A site that mixes greasy side chains, exposed backbone and scattered charges poses an awkward problem: a binder must cover the hydrophobic parts without stranding polar groups away from water. Here that site spans helices and loops of an Arf-GAP domain-containing protein, and the binder is a nanobody.

Target: LVCPNEHGPGQLPVSDAKRKQEETHLKMLREMTSQPPNRKCFDCDQRGPTYANMTVGSFVCTTCSGILRGLNPPHRVKSISMTTFTLQEIEFLQKHTNEVCKYIWLGLYDDKTLVVPDFRQPQKVKEFLQEKYEKKRW

Starting nanobody: EVQLVESGGGLVQPGRSLTLSCAASGSTIIRDTMGWYRQAPGKQRELVAAIYDEFTRYADSVKGRFTISRDNAKNSIYLQMNSLRPEDTALYYCARKRNPDIPRLYWGQGTQVTVSS

The predicted pose of the binder on its target:
Amino acid sequence: LVCPNEHGPGQLPVSDAKRKQEETHLKMLREMTSQPPNRKCFDCDQRGPTYANMTVGSFVCTTCSGILRGLNPPHRVKSISMTTFTLQEIEFLQKHTNEVCKYIWLGLYDDKTLVVPDFRQPQKVKEFLQEKYEKKRW
Amino acid sequence: EVQLVESGGGLVQPGRSLTLSCAASGSTIIRDTMGWYRQAPGKQRELVAAIYDEFTRYADSVKGRFTISRDNAKNSIYLQMNSLRPEDTALYYCARKRNPDIPRLYWGQGTQVTVSS
């Protein structure tokens, strides 16, 4: 439980100030993920992303976050609710988001590419993400 | 109809530089994703560089040596290729995609770059 302060402390401890800052940053992230482009996983289109991909600036689901950590080189992913974000990290996400990432990573995707994955099959999603991020085929 | 015309290819020695140009006809490219691809004989076409708005992306093999840029007034993109290597030898294509939700990609006819002693 919470460690008590003595009666009537004049100021909050430094750890309480950091906690409030972290809550503010989490609120900013939740407001970002409520925007329409960010309501679905950038990599598999599942609703309700739970992770931020700090390598490219997108929001992704839990399953895709695991796949991304396994790429070569691995992507750096952070849980939106379970980790803390610096202001620089928040600004990076704000500048990119799923909409900008779509133009960057899918802008030149050709419909004549042979493999369109069934996003309900994780191995197919992994192969697609390797094509996208490791081989940079589009 | 949309057309893309590449120019600027040629024969150059290793270590030298070359600038490719791609002029787009029709609507402005300002809201489009544009890019350069290359294809060496017997190989698959590969992405070299892409640009959307202020954002750029490069193949790992050219990062640090090549720079993609856009001139909205001329409705054109460019590829500055520095420190050229023999493995950069390929037919270079300009590509344009106006809407990432619609799978229609426009290609130029290509310009040859040959890097050899």

All structures and binding changes were computed, not measured at the bench. Residues are numbered sequentially along each chain rather than by an antibody scheme. Each variant was compared with its parent, the best design up to that point.

## Variant 1: Across the binding loops

Together, p.Arg31Tyr, p.Phe55Trp, p.Arg57Tyr and p.Lys97Val were predicted to diminish binding sharply. In the parent's CDR2 loop, Phe55 lay against target Lys95, His96, Val100 and Ile104, while binder Arg57 hydrogen-bonded to the backbone of target Ile104 and Trp138. The variant could not be placed reliably, so crowding and lost hydrogen bonds are only plausible causes.

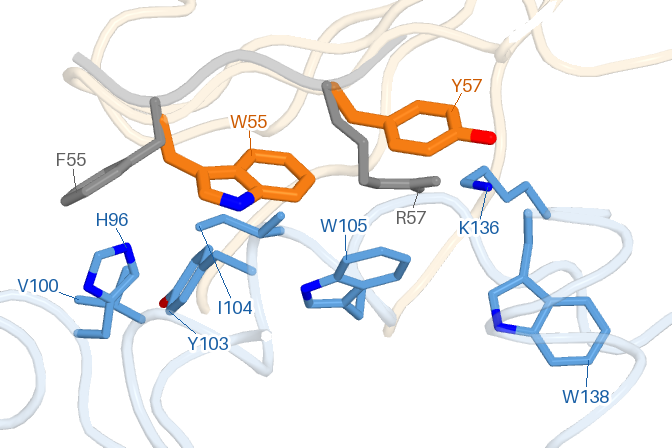
Edits p.Phe55Trp and p.Arg57Tyr are overlaid on the parent's pose, old side chains gray and new ones orange, with target residues including His96, Ile104 and Trp138 in blue. In every panel, a dashed line is a polar contact in that particular model; the description keeps to bonds found in a majority of the models.

## Variant 2: Bulk and charge

Predicted affinity fell steeply with p.Thr33Trp, p.Glu54Tyr, p.Arg57Met and p.Pro103Thr. Binder Thr33, in CDR1, had hydrogen-bonded to the backbone of target Tyr103 beside Gly107 and Leu108, where tryptophan may not fit. Methionine, meanwhile, lacks arginine's hydrogen-bond donors. No dependable complex emerged to test either explanation.

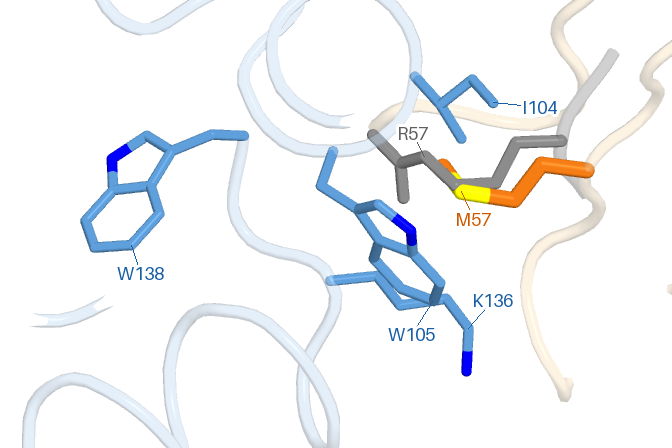
The p.Arg57Met edit is shown beside target Ile104, Trp105 and Trp138.

## Variant 3: Rings and charges

The calculation strongly disfavored p.Arg31Trp, p.Tyr52His, p.Arg57Val and p.Asp101Asn, leaving the binding geometry uncertain. In CDR3, the parent's Asp101 had formed a salt bridge with target Lys102, which neutral asparagine cannot reproduce. Valine probably also fell short of the target backbone that Arg57 had reached.

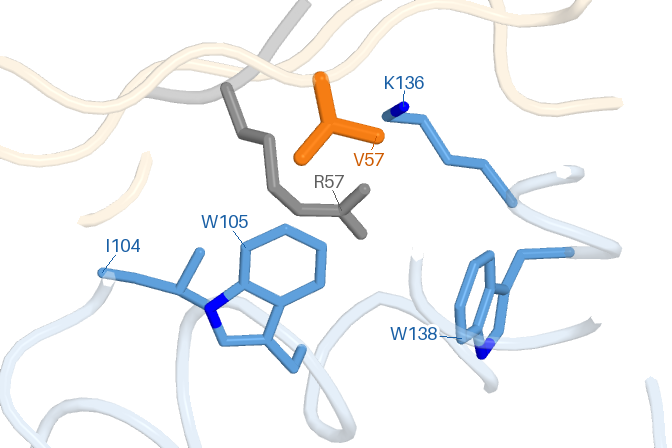
Target Ile104, Trp105 and Trp138 appear with p.Arg57Val.

## Variant 4: Polar replacements

Combining p.Gly35Glu, p.Tyr52Lys and p.Pro103Asn made the modelled interaction much weaker. Binder Gly35 had grazed target Leu108, and binder Tyr52 had rested on target Tyr103. Charges beside these largely nonpolar groups may be costly to bury, though there was no trustworthy structure to inspect.

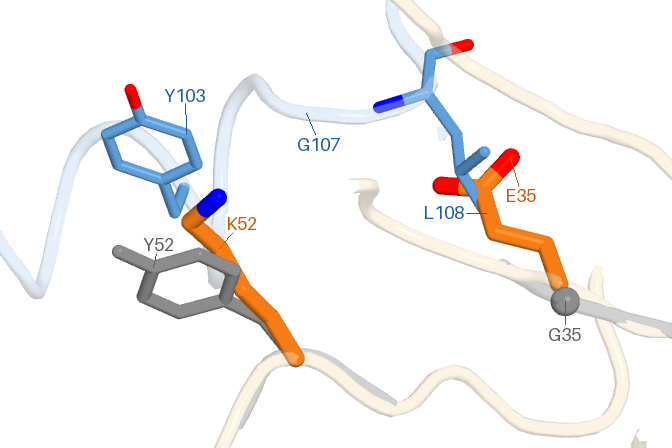
Edits p.Tyr52Lys and p.Gly35Glu are laid onto the parent's pose near target Tyr103, Gly107 and Leu108.

## Variant 5: Serine in CDR3

Alone, p.Asn99Ser was predicted to be neutral. The binder's asparagine had no consistent partner, and serine merely brushed target Tyr103, as might suit an exchange of small polar residues at the rim. The parent was retained.

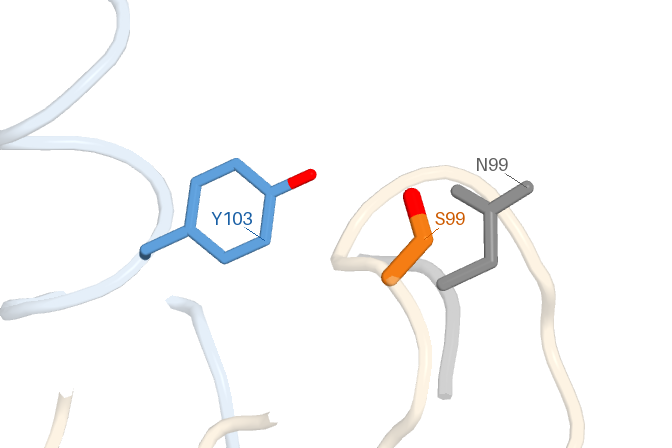
The p.Asn99Ser edit is drawn with target Tyr103.

## Variant 6: Hydrophobic replacements

The set p.Met34Trp, p.Lys97Leu and p.Pro100Trp was predicted to be highly deleterious. The parent's Lys97 had lain against target Gly107 and hydrogen-bonded to the backbone of Tyr109, while binder Pro100 met target Lys102 and Tyr103. Leucine's side chain cannot donate a hydrogen bond, and the tryptophans may have crowded the interface, but the new arrangement was unresolved.

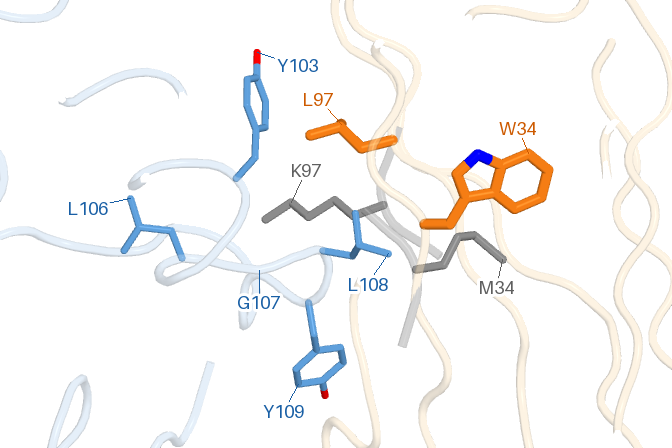
Edits p.Lys97Leu and p.Met34Trp appear near target Gly107, Leu108 and Tyr109.

## Variant 7: CDR2 and CDR3

With p.Phe55Asn, p.Pro100Leu and p.Leu105Phe, predicted affinity dropped far below the parent's, and no reliable fit was found. Small, polar asparagine seems a poor substitute for the ring that covered target Val100 and Ile104. Losing the binder's proline could also have loosened CDR3.

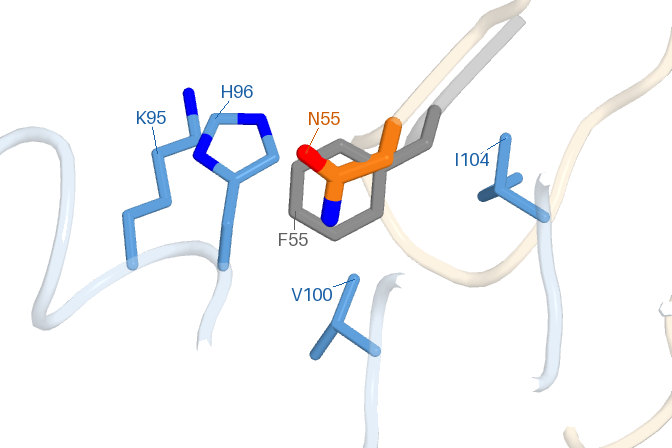
The p.Phe55Asn edit is shown with target Lys95, His96, Val100 and Ile104.

## Variant 8: Threonine in CDR2

The single edit p.Tyr52Thr was predicted to diminish binding severely. Binder Tyr52 had leaned on target Tyr103, and without it the nanobody had no convincing placement. Threonine keeps a hydroxyl but lacks tyrosine's reach and flat face, suggesting that the large aromatic side chain mattered.

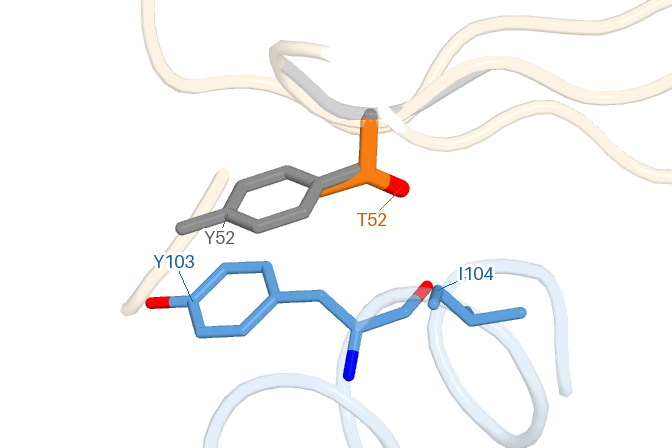
The p.Tyr52Thr edit is superimposed on the parent's pose beside target Tyr103 and Ile104.

## Variant 9: Redistributing aromatics

The combination of p.Thr33Met, p.Arg57Phe, p.Tyr58Leu and p.Lys97Tyr was heavily disfavored by the calculation. Binder Thr33, Arg57 and Lys97 had all hydrogen-bonded to target backbone. Greasier replacements may have left those groups unsatisfied, although the model was too uncertain to show this.

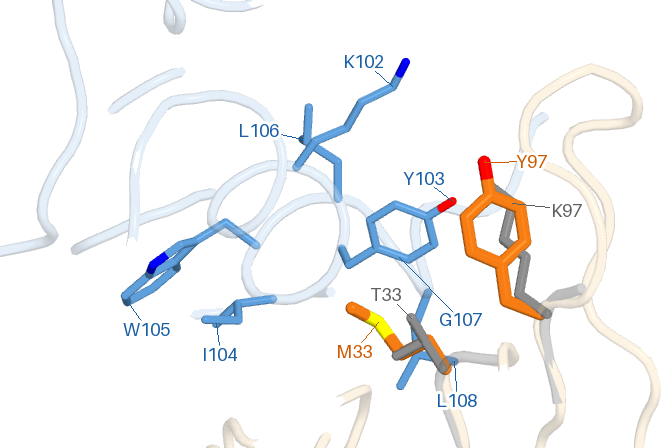
Edits p.Lys97Tyr and p.Thr33Met are placed on the parent's pose near target Tyr103, Gly107 and Leu108.

## Variant 10: Moving acidic groups

Predicted affinity stayed about level with p.Ile30Glu, p.Glu54Val, p.Asn99Asp and p.Leu105Ala, so the parent remained. Binder position 54 traded its salt bridge with target Lys95 for a glancing touch, and position 105 lost its packing against target Leu108 and Asp110. Neither new acid found a lasting partner. The lost contacts appeared dispensable, unless the other edits compensated.

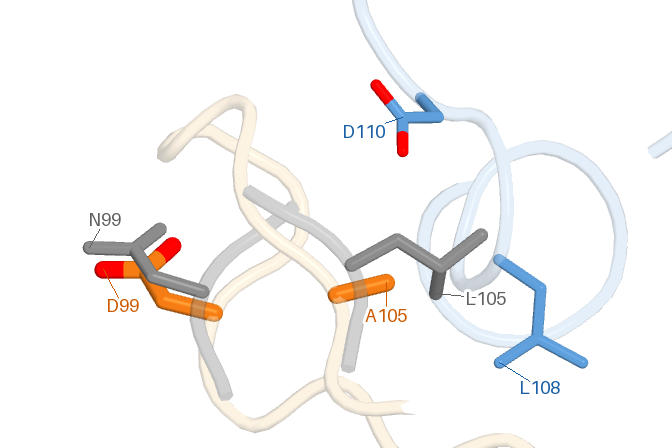
Edits p.Leu105Ala and p.Asn99Asp are shown with target Leu108 and Asp110.

## Variant 11: Tyrosines and an amide

The modelled interaction became far weaker with p.Arg31Tyr, p.Phe55Tyr and p.Arg57Asn, and its geometry was unclear. Asparagine can donate hydrogen bonds, but is probably too short to bridge target Ile104 and Trp138 as arginine had. The added hydroxyl at binder position 55 may also have suited its nonpolar neighbors poorly.

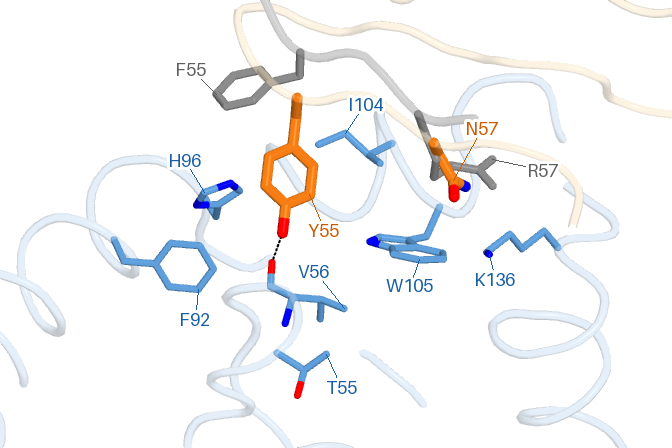
Target His96, Ile104 and Trp105 are among the residues drawn around p.Phe55Tyr and p.Arg57Asn.

## Variant 12: Amides and CDR1 changes

Jointly, p.Thr33Ile, p.Gly35Pro, p.Arg57Gln and p.Asp101Asn were predicted to be strongly deleterious. They removed the binder's hydroxyl near target Tyr103, its guanidinium near Ile104 and its acid opposite Lys102. Proline may also have strained the nanobody's fold. No credible complex was obtained, and these effects could not be separated.

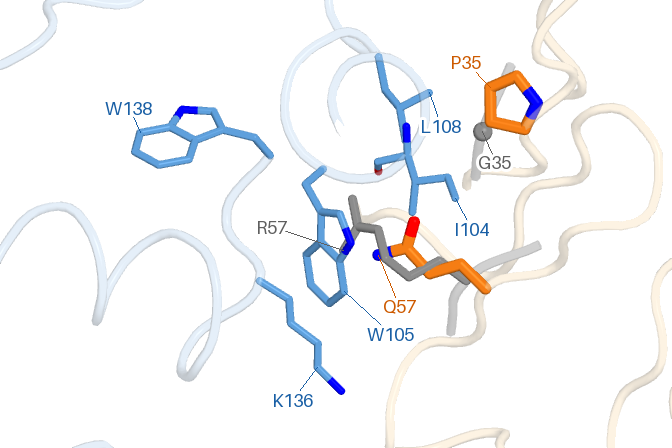
Edits p.Arg57Gln and p.Gly35Pro appear with target Ile104, Leu108 and Trp138.

## Variant 13: Small side chains

The edits p.Thr28Pro, p.Thr56Ala and p.Asn99Ser were predicted to boost binding, and this variant became the parent. Binder positions 28 and 56 had no persistent target contact before or after, while Ser99 skimmed target Tyr103. Elsewhere, binder Lys97 gained a salt bridge with target Asp111. Since serine alone had been neutral, the other edits probably contributed, perhaps by adjusting loop shape.

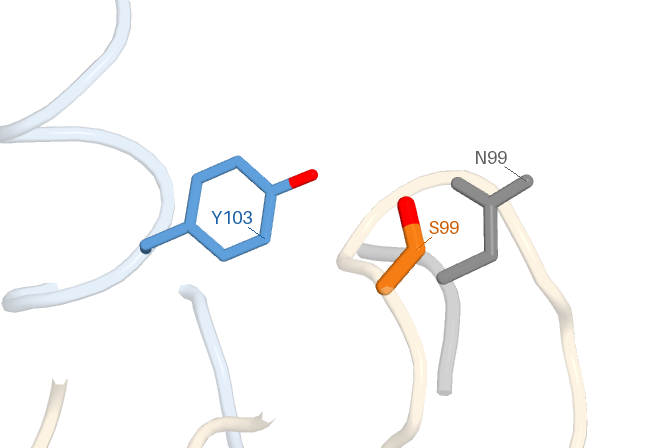
Target Tyr103 is shown beside p.Asn99Ser.

## Variant 14: Proline in CDR3

Predicted affinity rose with p.Leu105Pro, which was carried forward. Leucine had touched target Leu108, whereas proline met Asp110. Target Asp111 gained a backbone-to-backbone hydrogen bond with binder Pro103 and switched its salt bridge from binder Lys97 to Arg104. Proline's rigidity may have repositioned the loop, outweighing both Arg104's approach to the like-charged target Lys112 and binder Leu47's lost contact with target Trp138.

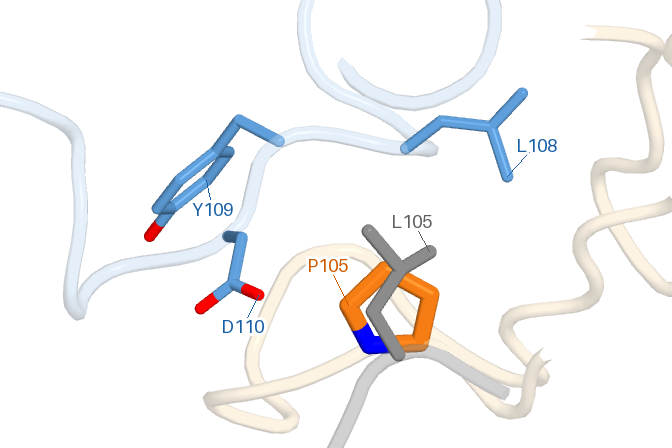
The p.Leu105Pro edit is drawn with target Leu108, Tyr109 and Asp110.

## Variant 15: Along CDR3

The calculation favored p.Arg96Ser, p.Arg98Lys, p.Pro103Gly and p.Pro105Leu, and all were kept. The restored Leu105 again met target Leu108, binder Leu47 regained target Trp138, and binder Tyr52 added packing against target Ile104. Binder positions 96 and 97 lost contact with Leu108, while position 98 still only grazed Tyr103. The links from binder positions 103 and 104 to target Asp111 disappeared, as did the possible repulsion with Lys112. Better hydrophobic packing may have outweighed the polar losses, but no single edit can take the credit.

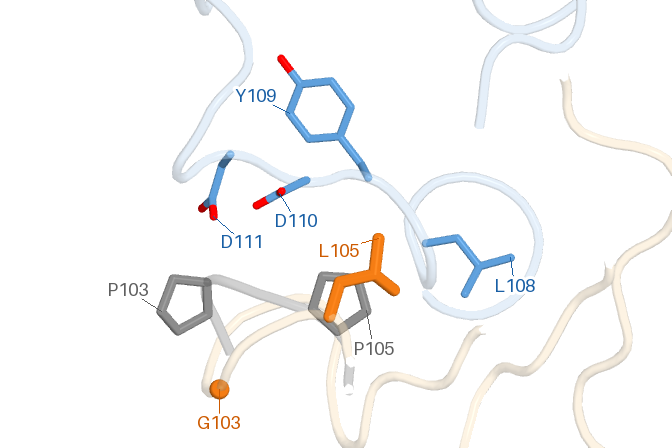
Edits p.Pro105Leu and p.Pro103Gly are shown near target Leu108, Asp110 and Asp111.

## What the target asks of a binder

Variant 15 was the best overall, with a confidently modelled interface and predicted binding far better than the start's.

Final nanobody: EVQLVESGGGLVQPGRSLTLSCAASGSPIIRDTMGWYRQAPGKQRELVAAIYDEFARYADSVKGRFTISRDNAKNSIYLQMNSLRPEDTALYYCASKKSPDIGRLYWGQGTQVTVSS

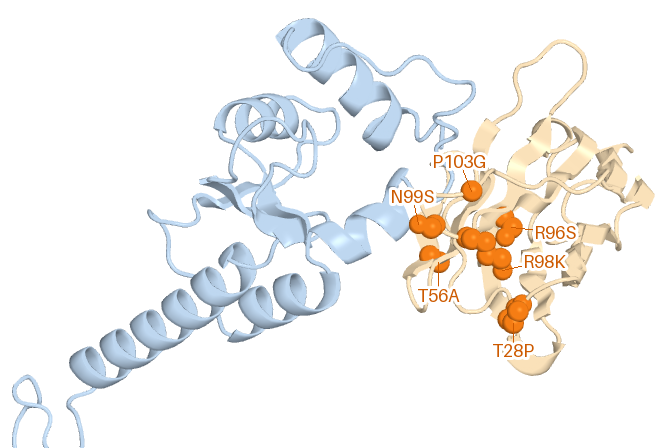
The final complex has the target in pale blue, the binder in pale orange and side chains that differ from the start as orange spheres.

The predictions favor aromatic binder residues against the target's helical surface: Tyr52 on Tyr103 and Ile104, and Phe55 over His96, Val100 and Ile104. Around them, they favor hydrogen-bond donors that reach target backbone, namely short Thr33 and long Arg57 and Lys97. Of these, only Tyr52 was edited alone, so the case for the others is less direct, although every variant replacing Arg57 was strongly disfavored.

In the preferred model, binder Tyr37 and Leu105 covered target Leu108, binder Leu47 covered Trp138, and binder Asp60 and Asp101 paired with target Lys136 and Lys102. Binder Glu54 and Leu105 looked negotiable, and the predicted gains came with edits at the periphery and along CDR3. The calculations argue for tuning those regions while avoiding smaller replacements for the central aromatics, loss of the backbone hydrogen bonds, and added bulk or charge at binder positions 33 to 35.